# Substitutions in an antibody Fv against 6-carboxy-5,6,7,8-tetrahydropterin synthase

The target is bacterial 6-carboxy-5,6,7,8-tetrahydropterin synthase: MYYVKKRLEISASHQLHLSYESKCENLHGHNWIITVYCRAKDLNRDGMVIDFSVIKNVIKEKFDHKNLNDILPFNPTAENMARWICEQIPRCYKVEVQESENNTACYEED

The starting binder is an antibody Fv: VH: QVQLVQSGAEVKKPGASVKVSCKAFGYTSIAKYMHWVRQAPGQGLEWVGWINVLKGRTNYAQKFQGRVTMTRDTSISTAYMELSRLRSDDTAVYYCARVIPSKGLTIIWGQGTMVTVSS VL: DIQMTQSPSSVSASVGDRVTIACRASESIGTVLNWYQQRPGKAPQLLIYPASKLQSGVPSRFSGSGSGTDFTLTINSLQPEDFATYYCQQINLDSWTFGGGTKLEIK

Co-folded model of the target and the binder:
Amino acid sequence: MYYVKKRLEISASHQLHLSYESKCENLHGHNWIITVYCRAKDLNRDGMVIDFSVIKNVIKEKFDHKNLNDILPFNPTAENMARWICEQIPRCYKVEVQESENNTACYEED
Amino acid sequence: QVQLVQSGAEVKKPGASVKVSCKAFGYTSIAKYMHWVRQAPGQGLEWVGWINVLKGRTNYAQKFQGRVTMTRDTSISTAYMELSRLRSDDTAVYYCARVIPSKGLTIIWGQGTMVTVSS
Amino acid sequence: DIQMTQSPSSVSASVGDRVTIACRASESIGTVLNWYQQRPGKAPQLLIYPASKLQSGVPSRFSGSGSGTDFTLTINSLQPEDFATYYCQQINLDSWTFGGGTKLEIK
Repeated sequence: MYYVKKRLEISASHQLHLSYESKCENLHGHNWIITVYCRAKDLNRDGMVIDFSVIKNVIKEKFDHKNLNDILPFNPTAENMARWICEQIPRCYKVEVQESENNTACYEED
Repeated sequence: QVQLVQSGAEVKKPGASVKVSCKAFGYTSIAKYMHWVRQAPGQGLEWVGWINVLKGRTNYAQKFQGRVTMTRDTSISTAYMELSRLRSDDTAVYYCARVIPSKGLTIIWGQGTMVTVSS
Repeated sequence: DIQMTQSPSSVSASVGDRVTIACRASESIGTVLNWYQQRPGKAPQLLIYPASKLQSGVPSRFSGSGSGTDFTLTINSLQPEDFATYYCQQINLDSWTFGGGTKLEIK
């Protein structure tokens, strides 16, 4: 099994709506650190699990300098972002989304 | 522009199966989910499920578990919904729909496919 | 599972009237709520997403408001082409849920 990962930083804003009072209910920005993990038993014709530019394009072009509430069809928690990103990228099995300081969410497929 | 074109109307007997197709035209490389929604005559909209056309993962509404199968053929940009063991109350227009995250959100719908189940 | 309750089920109104349609979620959904217009024999057309943001090409007489559990669609100065059925919709990563619909009929 071959494994690759790519780490990216983006700047994006979001507003959360929760069942309880929280500072996240106000629009605010983060520097998000997103780590994408892909795997394959067999490499593609170019000897790669995936071209790292595919990962960059999904993440940077969609999210960087954006209000996530305007572009995502869900409440943009770190958990929801991790799952959504994982589901957009070929051969991706795991995504980590760090929204601030020590707060990281992870989504992993089987 | 993105367009969804569905297969033609079908008439089926109870107990049969139907397979509806939905072909995508235009740029869709980023929108990975294809949703299916049905509407019985004079009734509201009912979500059937989705397929991730990239990964093949599916999620079905509980009402349809065990009777619906969603598939895709990426080589022809086509998604399919197959509903088995048809009943008269499965008579509906079946829509495919896709979220397009471009300049904000939009949702593109197919024209609908009438499926009639009659004895 | 989230339930969407839409009211009224039908409204009878005249051209020029102001009409308000309500949609209530069984739990807080923030502002992630869509509004659709559906004319007979046509696929639904998205009017509003999220809660209050009009889609491109939608007339300004349509407006949405609300957050949490209670949402409204308002049509100011009703036009002949506005007689249709209206649906609210909640979406998330797992599923879509529609309200029961509101049929807007000419009086």

HC and LC mark the binder's heavy and light chains, and numbering runs sequentially along each chain. All structures and binding effects here come from computation rather than measurement.

The site spans helices and loops. In the starting complex, HC CDR3 and the LC surround a hydrophobic stretch of the target, I71 to F74. LC CDR3 also reaches a target helix at N80, R83 and W84. HC CDR1 and CDR2 meet its far end around target E87 and Q88, along with the loop that follows.

## Design 1: L to E at LC position 93

What is the predicted effect of L to E at LC position 93 on binding? Strongly negative.

LC L93 nestles against target F74, N80, R83 and W84. With glutamate, the binder cannot be placed reliably, so there are no new contacts to read. Burying a charge beside two aromatic rings probably costs more than the nearby arginine could repay.

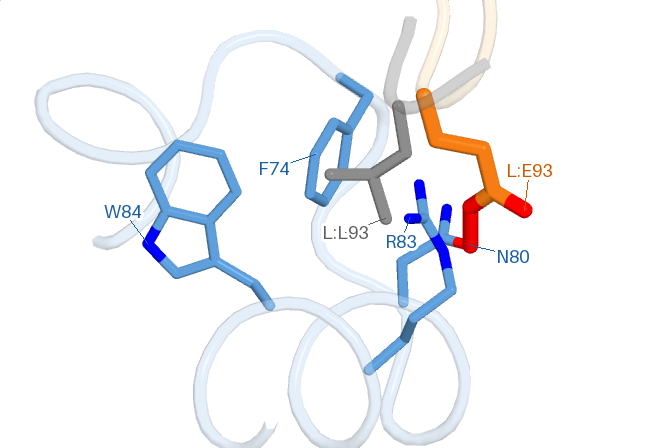
L to E at LC position 93, with the old side chain gray, the new one orange, and target F74, N80, R83 and W84 blue. These views use one predicted model apiece and draw its polar contacts as dashes; some don't hold up in repeat predictions, and the text doesn't count them.

## Design 2: I to V at LC position 91

Judge I to V at LC position 91: does predicted binding drop? No, it holds steady.

Both side chains rest on target P73. HC L105 loses its contact with target I71, at no evident cost. The smaller branched residue seems sufficient here, but the running best keeps isoleucine.

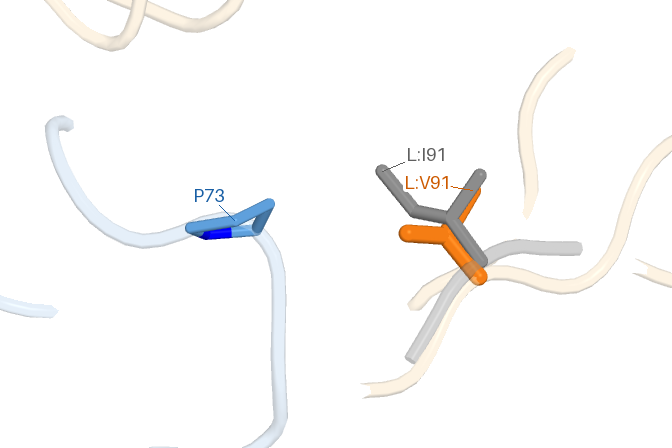
I to V at LC position 91, beside target P73.

## Design 3: S to G at HC position 102

Where does S to G at HC position 102 land relative to the running best? Above it, in the predictions.

This CDR3 serine has no consistent partner, and glycine only grazes target I71. Elsewhere, HC R57 gains a hydrogen bond to target Y107. Glycine's flexible backbone may let the binder settle differently, though the local contacts explain little. The substitution is carried forward.

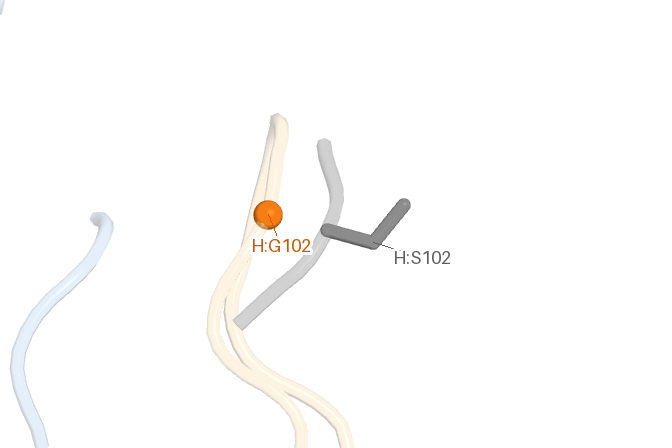
S to G at HC position 102, with no target residue near enough to draw.

## Design 4: L to G at HC position 105

Would L to G at HC position 105 hurt how this binder sticks to the target? Yes, it is predicted to hurt.

In the running best, this CDR3 leucine lies against target L72 and P73. Glycine has no side chain and keeps no regular contact, which likely leaves that hydrophobic surface poorly covered. Leucine stays.

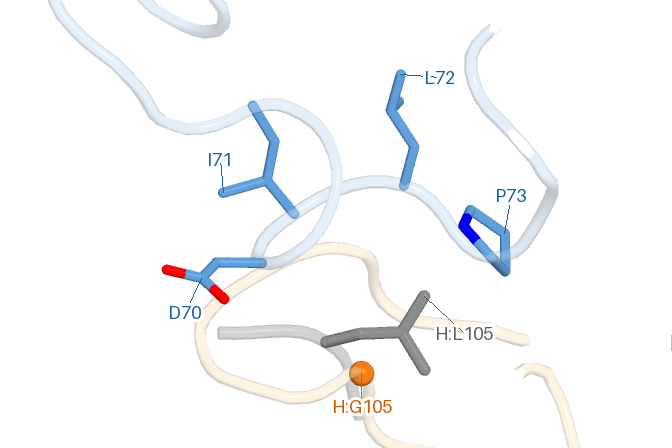
L to G at HC position 105, with target D70, I71, L72 and P73.

## Design 5: A to D at HC position 31

What effect is A to D at HC position 31 expected to have on binding? A large positive one.

The CDR1 alanine just brushes target Q88, whereas aspartate forms a hydrogen bond with target W84. Tryptophan is mostly hydrophobic, but its ring NH is a good partner for a carboxylate. A close approach between two positive residues, HC R57 and target R83, also disappears. Both changes may contribute, and this design becomes the running best.

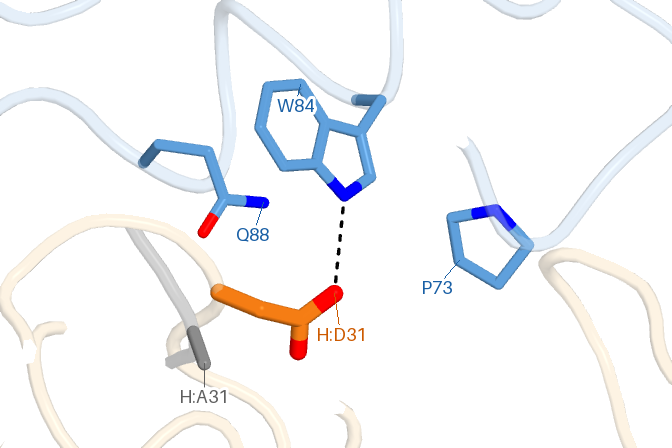
A to D at HC position 31, with target P73, W84 and Q88.

## Design 6: K to P at HC position 32

Consider K to P at HC position 32: does modelled binding drop? Yes, steeply.

HC K32 leans on target Q88 and hydrogen-bonds to it through the backbone. Proline touches target E87 and Q88, but that bond is gone. HC L54 also leaves target I89, while HC L105 loses a backbone hydrogen bond with target D70 and contact with L72. Proline lacks a backbone NH and restricts loop shape, which could explain such widespread losses. Lysine stays.

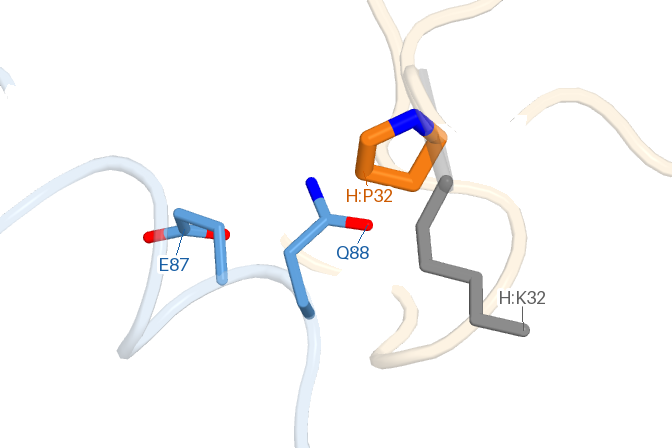
K to P at HC position 32, beside target E87 and Q88.

## Design 7: N to K at HC position 52

Where does N to K at HC position 52 rank against the running best? Far below it, by prediction.

HC N52, in CDR2, hydrogen-bonds to both the backbone and the side chain of target E87. The lysine design yields no trustworthy arrangement of the complex. Although lysine complements glutamate in charge, it probably cannot reproduce the fit of the short amide. Asparagine is retained.

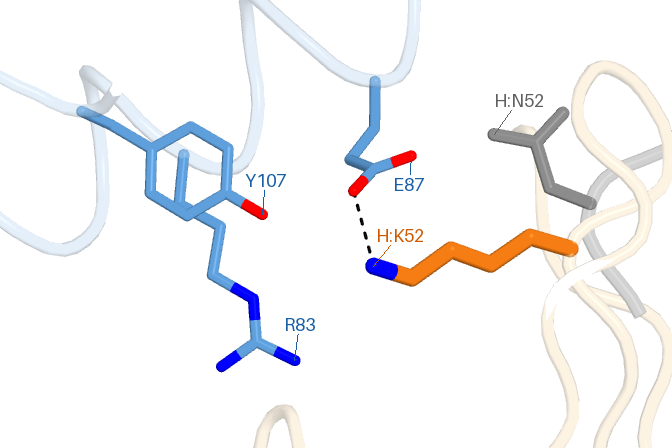
N to K at HC position 52, with target R83, E87 and Y107.

## Design 8: L to S at HC position 54

Would L to S at HC position 54 weaken the binder's hold? Yes, it is expected to.

This CDR2 leucine spreads across target Q88, I89 and P90, where the helix gives way to a loop. Serine finds no lasting contact and appears too small and polar for that surface. The running best is unchanged.

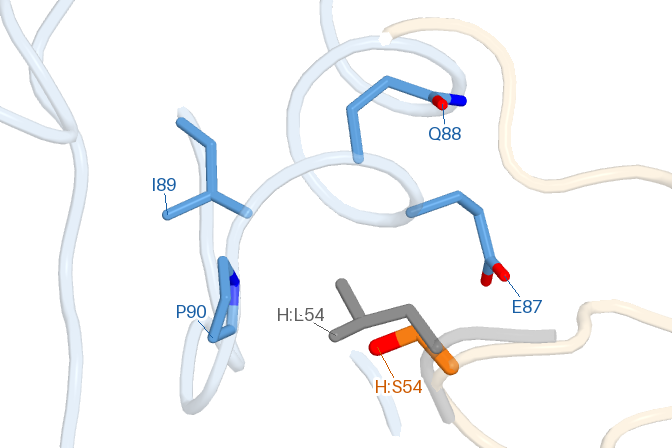
L to S at HC position 54, with target E87, Q88, I89 and P90.

## Design 9: N to L at LC position 92

What is the computed effect of N to L at LC position 92 on binding? Sharply negative.

The CDR3 asparagine only skims target P73 and F74, and leucine is similarly marginal against F74 and N75. Elsewhere, hydrogen bonds vanish between HC D31 and target W84, HC L105 and target D70, and LC Y49 and target L72. Asparagine may therefore help position the binder as a whole, and it is kept.

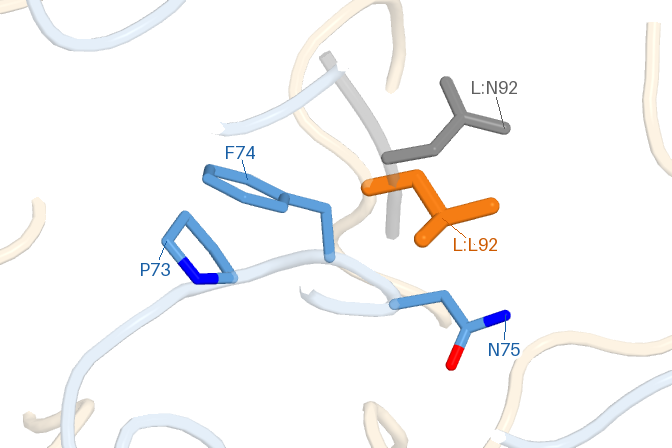
N to L at LC position 92, with target P73, F74 and N75.

## Design 10: P to I at HC position 101

Judge P to I at HC position 101: does predicted binding fall? No, it climbs.

The CDR3 proline hardly reaches target I71 and W84, while isoleucine sits against W84. LC P50 gains contact with target D70, although HC L105 gives up its backbone hydrogen bond to that residue. Better hydrophobic packing on the tryptophan plausibly outweighs the loss. This design is the new running best.

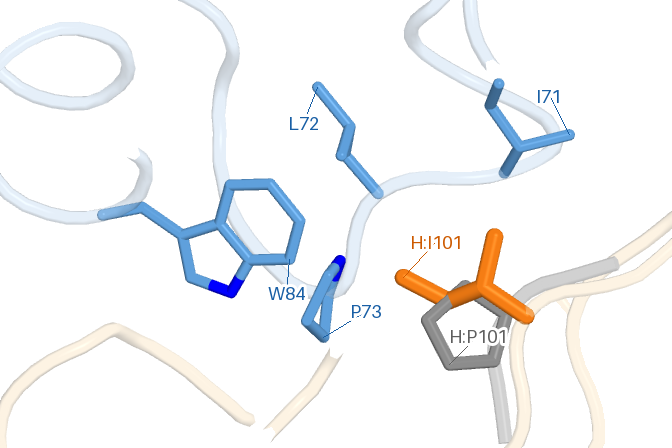
P to I at HC position 101, with target I71, L72, P73 and W84.

## Design 11: L to E at HC position 105

Where do the predictions place L to E at HC position 105 relative to the running best? Below it.

Leucine now covers target I71, L72 and P73, but glutamate reaches only I71. LC V32 also loses contact with target N75, and LC Y49 its hydrogen bond to the target L72 backbone. A charged tip seems poorly suited to this nonpolar patch, so leucine remains.

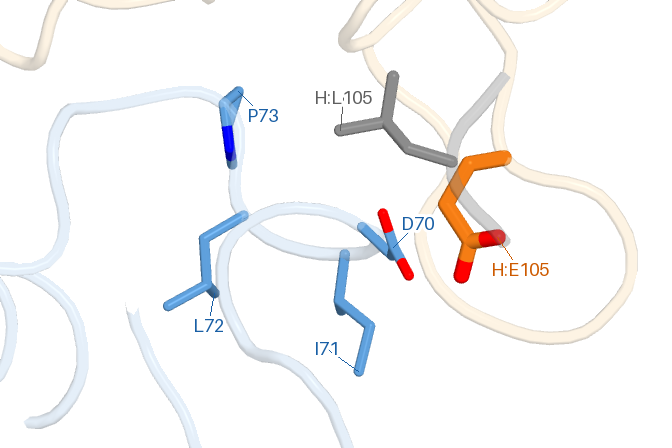
L to E at HC position 105, with target D70, I71, L72 and P73.

## Design 12: I to L at HC position 30

Would I to L at HC position 30 hurt binding? No, the prediction shows no real effect.

The CDR1 isoleucine touches target V58, K62 and W84. Leucine keeps V58 and K62 but not W84, which suggests that this particular tryptophan contact is dispensable. The running best keeps isoleucine.

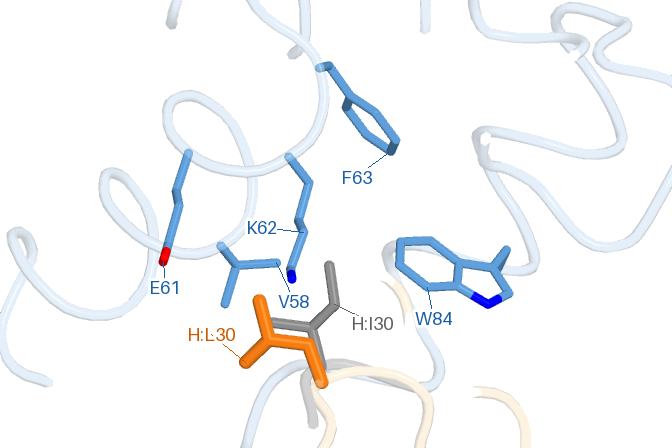
I to L at HC position 30, with target V58, E61, K62, F63 and W84.

## Design 13: L to N at LC position 93

What is the predicted effect of L to N at LC position 93 on binding? Negative.

Asparagine gives up leucine's packing against target F74, N80, R83 and W84 and finds no stable partner. New hydrogen bonds link HC Y33 to target E87 and LC N92 to the target N75 backbone, but apparently do not compensate. As with glutamate, a polar residue seems a poor replacement here, and leucine stays.

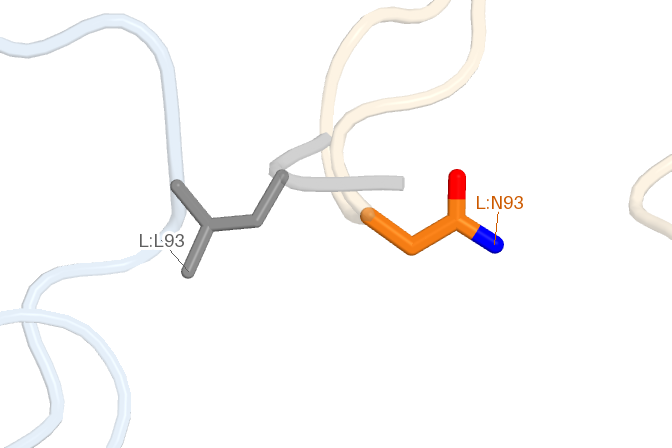
L to N at LC position 93, with the earlier binder overlaid on the new pose.

## Design 14: I to V at LC position 91

Take I to V at LC position 91 again, now on the current running best: does computed binding drop? No, it stays about level.

Valine meets target P73 just as isoleucine does, so the tolerance seen earlier survives the intervening HC substitutions. Isoleucine is retained.

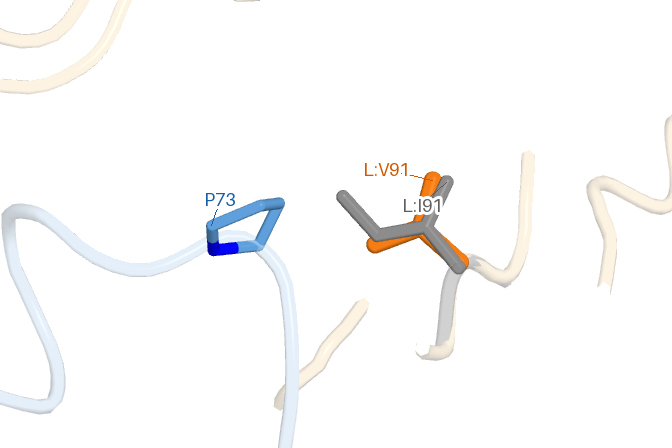
I to V at LC position 91, next to target P73.

## Design 15: L to G at HC position 105

Where does L to G at HC position 105 land against the current running best? It is predicted to fall below it.

Leucine's packing on target I71, L72 and P73 gives way to a faint touch on D70. LC Y49 loses its hydrogen bond to target L72, and LC P50 its contact with target D70. HC I101 picks up target P73, but this seems insufficient to replace the leucine, which stays.

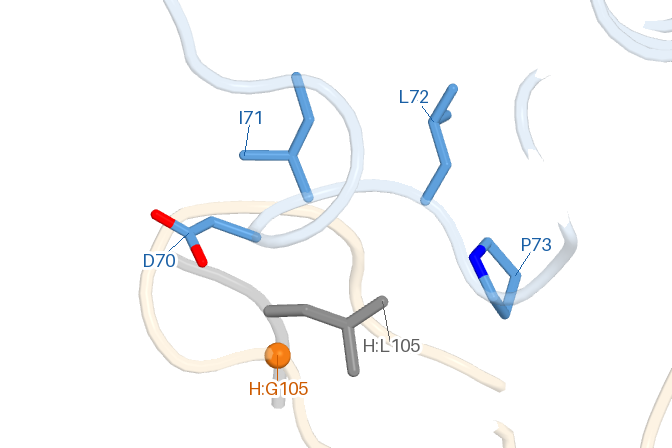
L to G at HC position 105, alongside target D70, I71, L72 and P73.

## Design 16: K to R at HC position 32

Would K to R at HC position 32 loosen the binder's grip? No, little change is expected.

Arginine preserves lysine's packing and backbone hydrogen bond with target Q88. It adds a hydrogen bond to that residue's backbone without clear benefit. Together with the proline result, this suggests that the binder's backbone matters more here than the choice of long basic side chain. Lysine is kept.

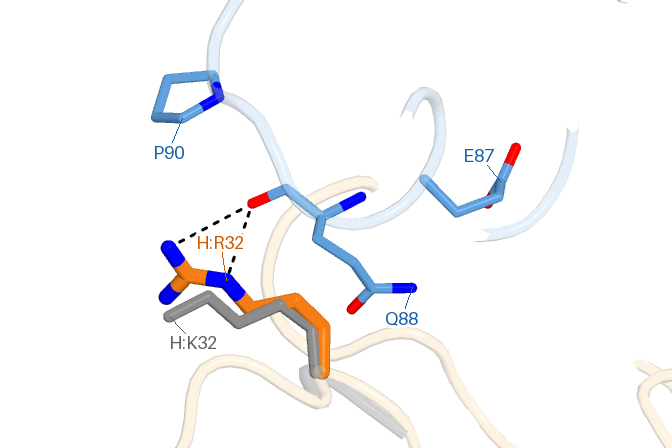
K to R at HC position 32, with target E87, Q88 and P90.

## The overall best design

The best of the series is design 10: VH: QVQLVQSGAEVKKPGASVKVSCKAFGYTSIDKYMHWVRQAPGQGLEWVGWINVLKGRTNYAQKFQGRVTMTRDTSISTAYMELSRLRSDDTAVYYCARVIIGKGLTIIWGQGTMVTVSS VL: DIQMTQSPSSVSASVGDRVTIACRASESIGTVLNWYQQRPGKAPQLLIYPASKLQSGVPSRFSGSGSGTDFTLTINSLQPEDFATYYCQQINLDSWTFGGGTKLEIK

It combines A to D at HC position 31, P to I at HC position 101 and S to G at HC position 102. It is predicted to bind far better than the start, and its interface is modelled with confidence.

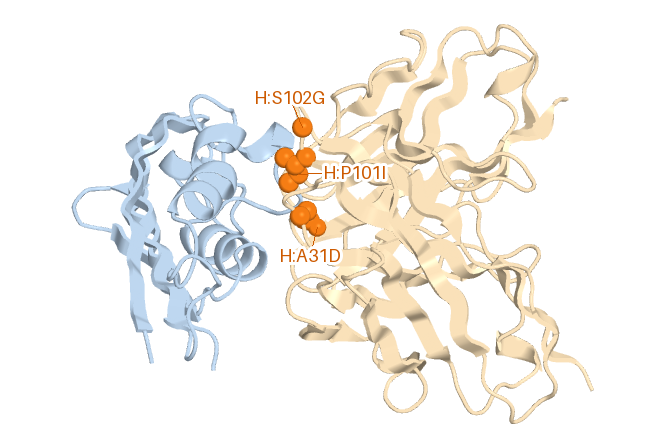
The whole complex, with the target pale blue, the binder pale orange and the side chains that differ from the start as orange spheres.

## What this target wants from a binder

The predictions favor substantial hydrophobic side chains at the main packing positions. These are leucine at HC 105 on target I71 to P73, leucine at LC 93 against target F74 and W84, leucine at HC 54 on target Q88 to P90, and isoleucine at HC 101 on target W84.

They also favor short polar partners: HC D31 for target W84 and HC N52 for target E87, with the HC 32 backbone bonded to target Q88. HC G102 and LC N92 are preferred despite scant contact, perhaps for loop shape. Modelled salt bridges join HC K55 and R57 to target E109, HC R57 to target E87, LC K53 to target D70 and LC D94 to target R83, though no substitution tests them.

Conservative swaps at HC 30, HC 32 and LC 91 make little predicted difference. The changes to avoid are small or polar replacements for the packing leucines, proline at HC 32, lysine at HC 52 and leucine at LC 92.